Biochemist: The target is a YCII-related domain-containing protein from Actinoplanes auranticolor: MKFMLLIYSSTEAGDARSWPEQDQRSKGRAALVEELFDSGEYVDGNMLASLDRSRTVQVDARSATDGPYLEAEGYLAGYDVVDCENLHRAEAIAARLSDATSCVVEIRPIMHFGSDLVTGV

The starting binder is a 93-residue minibinder: PPGETPEEREEREERKEERKERRDQWLPRYFAADLLQWLKKYLKANPEEAEILRKNPEIVKEELQKIKEFLAERGVDADLSALEKQIRAIIAQ

Folding the sequences together gives this model.
Amino acid sequence: MKFMLLIYSSTEAGDARSWPEQDQRSKGRAALVEELFDSGEYVDGNMLASLDRSRTVQVDARSATDGPYLEAEGYLAGYDVVDCENLHRAEAIAARLSDATSCVVEIRPIMHFGSDLVTGV
Amino acid sequence: PPGETPEEREEREERKEERKERRDQWLPRYFAADLLQWLKKYLKANPEEAEILRKNPEIVKEELQKIKEFLAERGVDADLSALEKQIRAIIAQ
Repeated sequence: MKFMLLIYSSTEAGDARSWPEQDQRSKGRAALVEELFDSGEYVDGNMLASLDRSRTVQVDARSATDGPYLEAEGYLAGYDVVDCENLHRAEAIAARLSDATSCVVEIRPIMHFGSDLVTGV
Repeated sequence: PPGETPEEREEREERKEERKERRDQWLPRYFAADLLQWLKKYLKANPEEAEILRKNPEIVKEELQKIKEFLAERGVDADLSALEKQIRAIIAQ
């Protein structure tokens, strides 16, 4: 089953982490993703550019608008996609990801249809 | 694994190598992106730190050497020169 793990960061100014603390958390995230590569559960993931570089396009608009569609206390900073056994496993991965990033992680199951699943391991 | 044929073993080993190669390509990319996202927020909140980093150019080189050593322990020989350039551009702002 595929799950999108949405990583939300705060819009508040600054980051309290020192450079040594940031280095330690980056290593923790790297270790998690390495384990997911080794198990075959890791599908894809990226960090997103700064929020001020975002653009929004709406139905019947003549042009895109600057900034995000929704203003909130947090913003989407990145994502990971995992292919794992069930939601309980996705929640365990998300908990480790939240700890490593100090971010809120939202789990979104990915819809699938028919025979697009890869067989064998 | 019990009951595995030689052909099934070879296919399993090929998939493991593909995952390892994808992991090795992923590591330097994610480290760079994660560091740059953090640094922008950090320096926005702590502008005095940007001045310290400008006055002490060895600090950035020392931190990049730590990342290079971490990647080398995993068999990844990364060229961090593009990352260094991006860090210095952020510090100069």

Where do they meet?

Structural biologist: All structures and outcomes here are computed, with each edit's effect estimated from a predicted complex rather than measured. The binder's first helix lies along a helical stretch of the target, from W19 to F37, and reaches strand residues such as V43, N46 and M47. Its second and third helices add contacts with target W19, K27, A30 and E34.

Biochemist: What happens with R29L and D34Q, both in the first helix?

Structural biologist: The variant ranks lower, so the starting design remains the incumbent. Binder R29 hydrogen-bonds to target N46, whereas leucine finds no lasting partner. Binder D34 hydrogen-bonds to target Q22 and S26, but the longer glutamine turns to target R29 and the A100 backbone. Either change could be responsible.

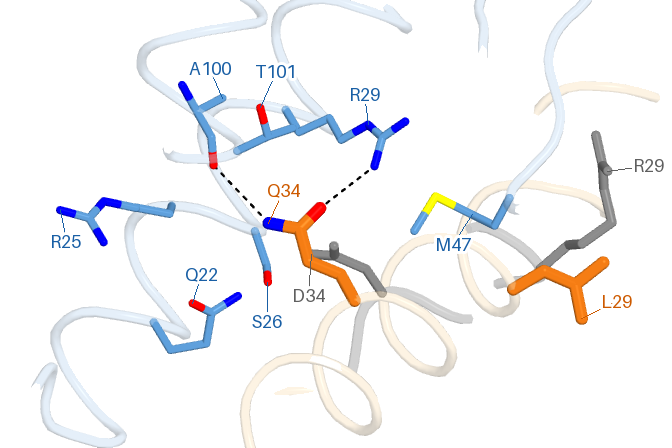
D34Q and R29L near target Q22, S26, R29 and A100, with old side chains gray, new ones orange and target residues blue. Here and below, any dashes link polar atoms that lie close in one sampled model; some don't hold up in repeat predictions, and the text doesn't count them.

Biochemist: And L35F, in the same helix?

Structural biologist: Predicted binding is improved, and this becomes the incumbent. Both side chains rest against target W19, but phenylalanine offers a broader, aromatic face, which plausibly suits the indole ring. Binder Y42 also comes into contact with W19, although a few contacts disappear, including the hydrogen bond from binder D34 to target S26.

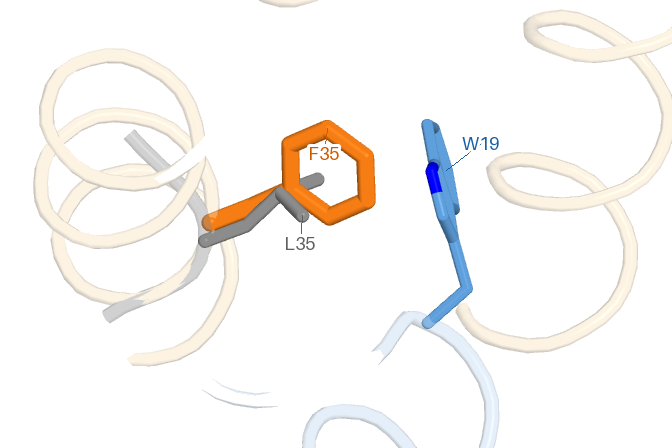
L35F beside target W19.

Biochemist: How about R22E in the first helix with I59E in the third?

Structural biologist: Predicted affinity falls sharply, and neither edit is kept. Binder R22 lies against target F37 and hydrogen-bonds to the V43 backbone. Glutamate still touches F37 but cannot donate that bond. Position 59 has no persistent target contact either way, though replacing a hydrophobic residue with a charge could disturb the binder's own fold.

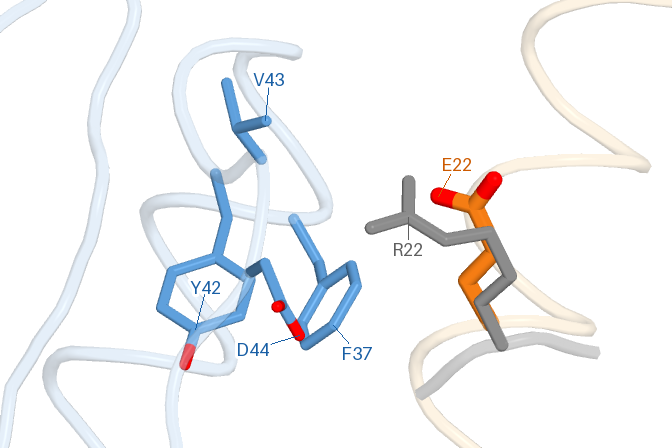
R22E with target F37, Y42, V43 and D44.

Biochemist: What does Y30H do in the first helix?

Structural biologist: It is favored by the calculation and joins L35F in the incumbent. The tyrosine hydrogen-bonds to the backbone of target S26 and sits against S26, R29 and A30. Histidine keeps the backbone bond and the contacts with target R29 and A30, and adds a bond to the S26 side chain. Binder D34 regains its bond to S26 too. A smaller polar ring seems to fit better here.

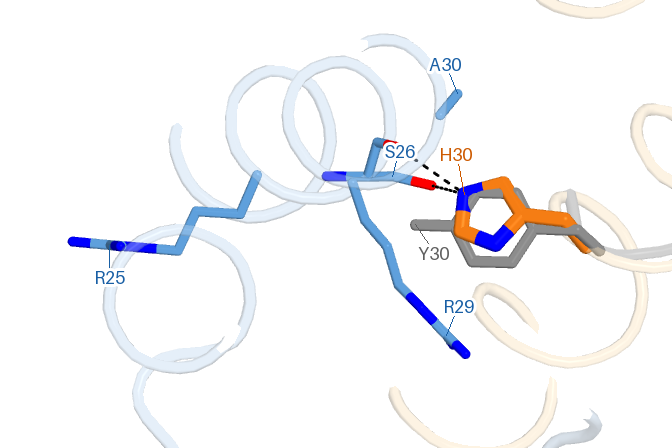
Y30H with target S26, R29 and A30.

Biochemist: And P28F with F31H, on either side of that histidine?

Structural biologist: That variant ranks far lower and is dropped. Binder F31 covers target S26, K27 and A30, while histidine reaches only K27, perhaps offering too little nonpolar surface. Position 28 stays clear of the target, but replacing proline could alter the helix's shape, so the cause remains open.

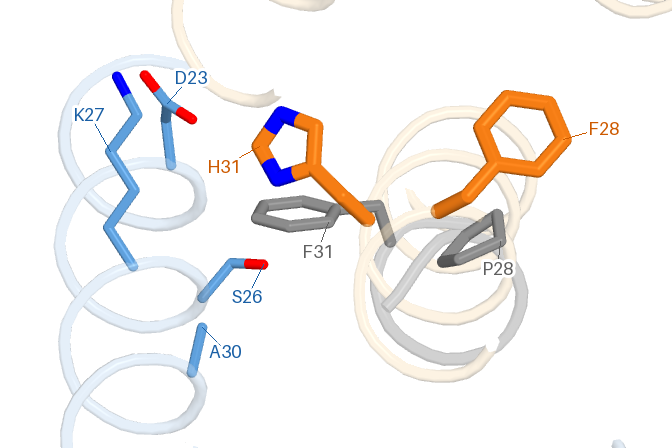
F31H and P28F, with target D23, S26, K27 and A30.

Biochemist: What about F31Y with W38A, farther along the helix?

Structural biologist: The pair is strongly disfavored by the calculation, and the incumbent stands. Tyrosine preserves the contacts of F31. Binder W38, however, lies against target R17, W19 and Q22 and hydrogen-bonds to the R17 backbone, whereas alanine touches only Q22. Losing the large indole is the likelier cause, though the added hydroxyl at 31 may contribute.

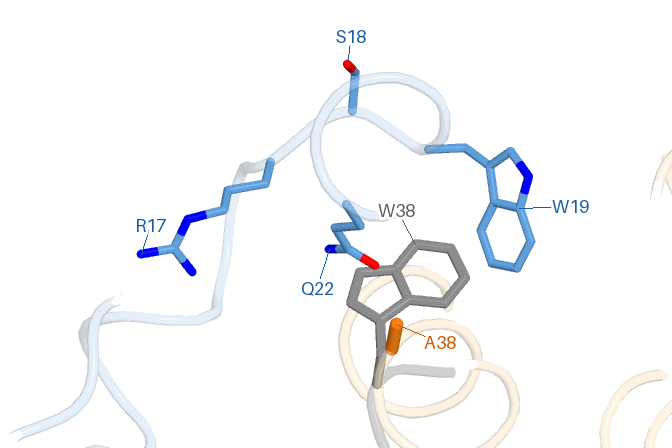
W38A with target R17, S18, W19 and Q22.

Biochemist: How do D34S and K40E fare in that helix?

Structural biologist: Predicted affinity rises, and both enter the incumbent. Serine keeps the aspartate's hydrogen bonds to target Q22 and S26, and its backbone also bonds to Q22. Nearby, binder H30 gains a bond to target R29. At position 40, a lysine uncomfortably close to the positive target R53 gives way to a glutamate that forms a salt bridge with it. Both changes make chemical sense, but this variant cannot divide the credit.

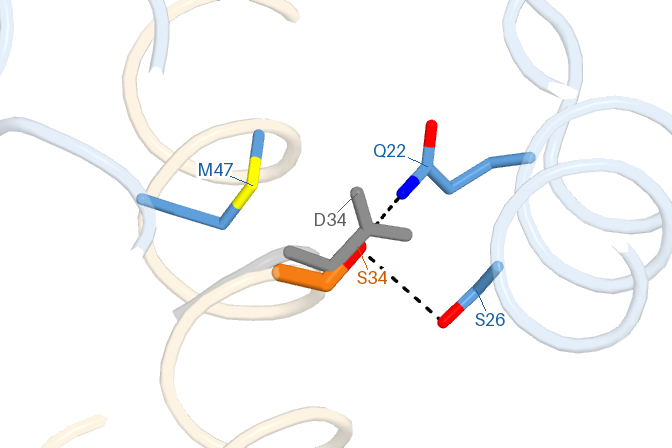
D34S with target Q22, S26 and M47.

Biochemist: What does the neighboring K41R do?

Structural biologist: Predicted binding is essentially unchanged, so lysine stays. Both residues lie against target Y75 and hydrogen-bond to it. Arginine adds a salt bridge with target D15 and a bond to the T11 backbone, yet these bring no evident benefit.

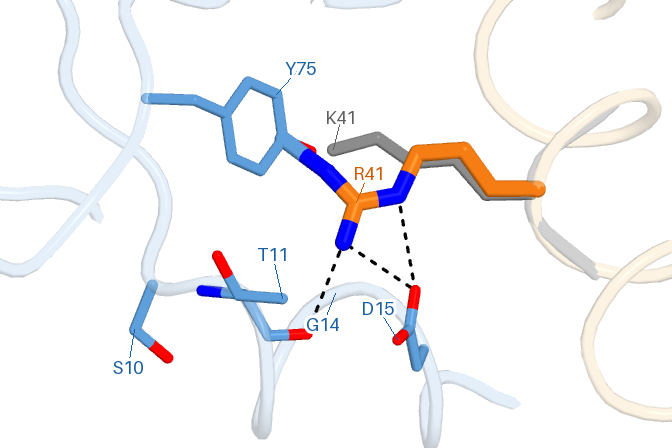
K41R with target T11, D15 and Y75.

Biochemist: And E63I, in the third helix?

Structural biologist: It ranks level with the incumbent and is not adopted. Isoleucine touches target W19 just as glutamate does, so a more hydrophobic side chain seems to offer no advantage. Elsewhere, binder S34 gains contact with target M47, while binder H30 loses some of its hydrogen bonds.

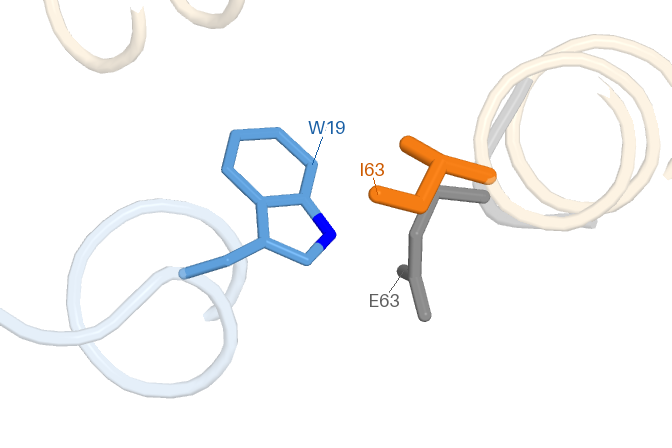
E63I beside target W19.

Biochemist: What about N56Q, in a binder loop?

Structural biologist: The calculation shows no real preference, and asparagine remains. Neither amide makes a lasting target contact, which fits the lack of effect.

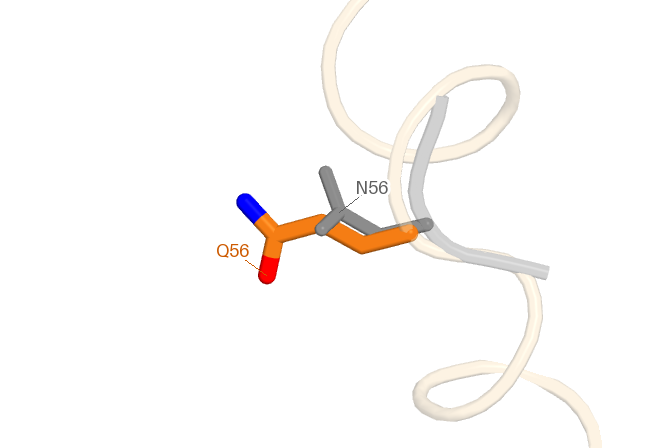
N56Q, with no target residue close enough to be drawn.

Biochemist: And L27T in the first helix, combined with E63I?

Structural biologist: Predicted binding is greatly reduced, so the incumbent holds. Binder L27 rests against target E34, and threonine replaces that contact with a hydrogen bond. Meanwhile, binder I63, Y42 and L53 all lose touch with target W19. Since E63I alone is neutral, suspicion falls on L27T, at least in this combination. Threonine is shorter and less suited to a helix, and its new bond apparently does not compensate.

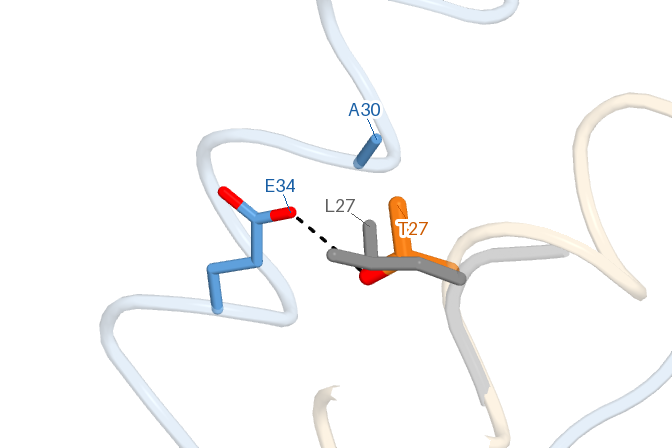
L27T with target A30 and E34.

Biochemist: What does Q86E do in the fourth helix?

Structural biologist: It leaves predicted affinity about where it is and is not carried forward. Neither residue engages the target, so the added charge has no partner there.

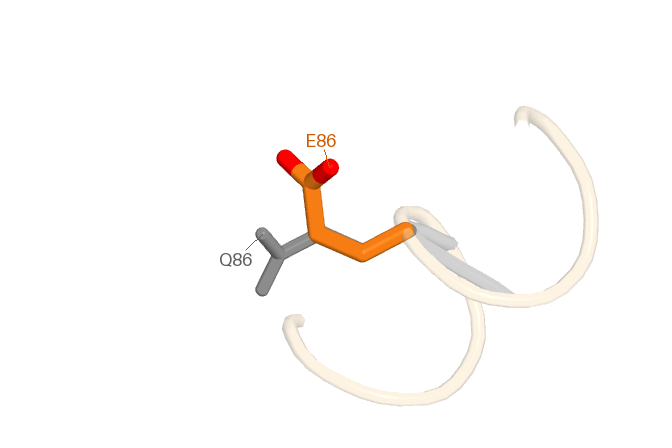
Q86E, with no target residue near enough to appear.

Biochemist: How about reversing the charge with E40R?

Structural biologist: The variant ranks about the same, and glutamate stays. The salt bridge with target R53 is replaced by two positive charges close together, while binder R29 gains a hydrogen bond to target N46. This tolerance suggests that the bridge matters little. It also hints that D34S supplies more of the earlier gain, although that edit never appears alone.

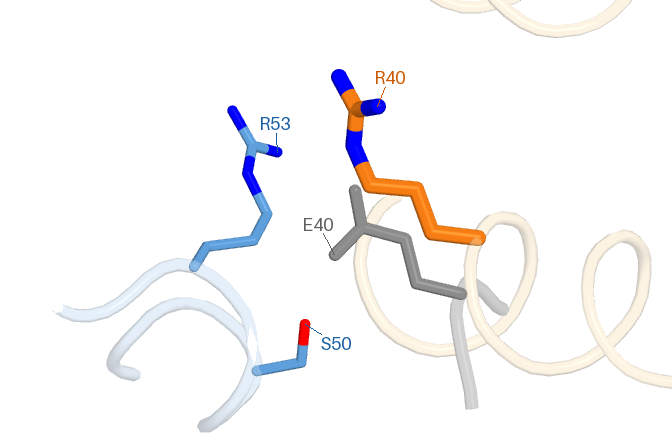
E40R with target S50 and R53.

Biochemist: And shortening its neighbor with K41A?

Structural biologist: Predicted binding holds steady, and the incumbent keeps its lysine. Alanine gives up the hydrogen bond and contact with target Y75 and touches target D15 instead. With lysine, arginine and alanine all comparable, the Y75 interaction looks dispensable.

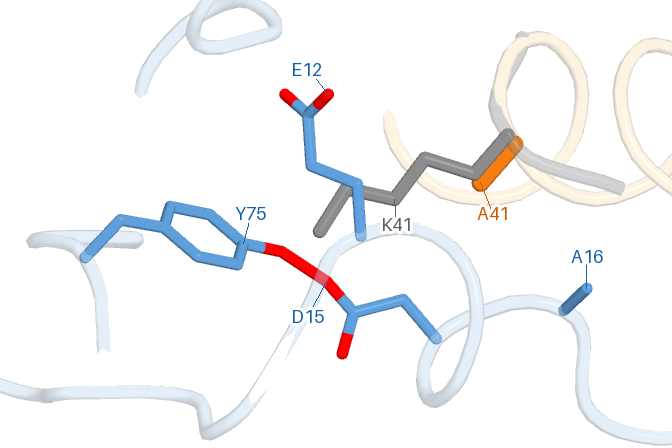
K41A with target D15 and Y75.

Biochemist: What happens with F31W and E40F?

Structural biologist: That variant is far inferior by the score and is set aside. Tryptophan keeps target S26 and K27 and reaches W19, but loses A30, as does binder H30. Phenylalanine at 40 trades the salt bridge with target R53 for contact with S50. Because E40R loses that bridge harmlessly, a poor fit of one or both bulky rings is the more plausible explanation.

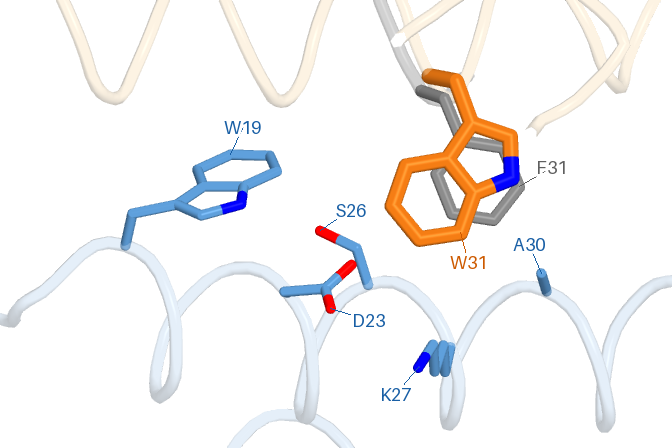
F31W with target W19, S26, K27 and A30.

Biochemist: What about K41R and N56Q together?

Structural biologist: They tie with the incumbent, as each does separately, and neither is retained. Arginine keeps the interactions with target Y75, but here sits near the like-charged target R17 without bridging to D15. Position 56 still has no target partner.

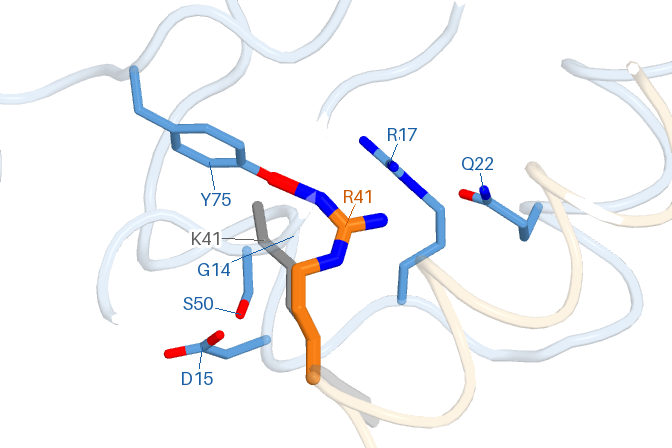
K41R with target D15, R17 and Y75.

Biochemist: And E63T, in the third helix?

Structural biologist: Predicted affinity is effectively the same, so glutamate remains. Threonine also touches target W19, while binder Y42 loses that contact and binder W38 gains one with target S18. Position 63 appears to accept charged, polar and hydrophobic side chains alike.

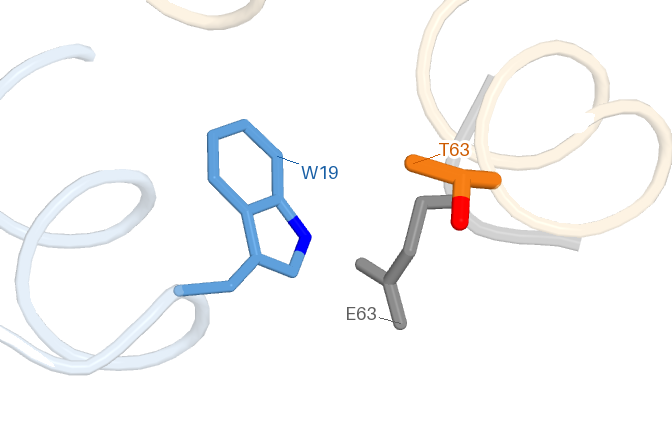
E63T beside target W19.

Biochemist: Which design comes out best overall?

Structural biologist: The one carrying Y30H, D34S, L35F and K40E. It ranks far above the start, and its interface is predicted with confidence. Its sequence is: PPGETPEEREEREERKEERKERRDQWLPRHFAASFLQWLEKYLKANPEEAEILRKNPEIVKEELQKIKEFLAERGVDADLSALEKQIRAIIAQ

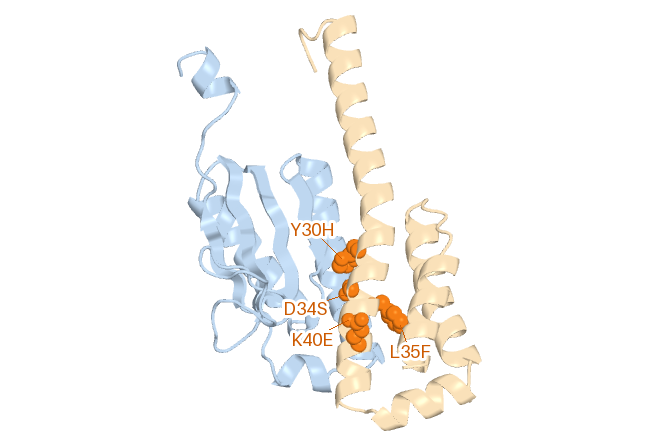
The whole final complex, with the target pale blue, the binder pale orange and side chains that differ from the start as orange spheres.

Biochemist: So what does this target want from a binder?

Structural biologist: The predictions favor a long helix that brings aromatic side chains to target W19 and compact polar ones to target Q22 and S26. The clearest evidence is for phenylalanine at binder position 35 and histidine at 30, since each improves the ranking alone. Serine at 34 fits this picture, although it arrives with another edit.

The predictions also favor keeping binder W38 against target R17, W19 and Q22, F31 across target S26, K27 and A30, L27 against target E34, and R22 within reach of the target V43 backbone. That evidence comes from paired edits, so each residue's share is uncertain. Binder R19, R23 and W26 also meet target F37, but no variant probes them.

The changes to avoid are those found in the lower-ranked variants: shrinking binder W38 or L27, replacing F31 with another ring, reversing the charge at 22, or combining leucine at 29 with glutamine at 34. Their partner edits P28F, I59E and E40F also remain suspect. Binder positions 41, 56, 63 and 86 tolerate the single substitutions tried, and 40 accepts either charge. An extra salt bridge at the edge of this site need not improve predicted binding, and the fit around target W19 and S26 appears to matter more.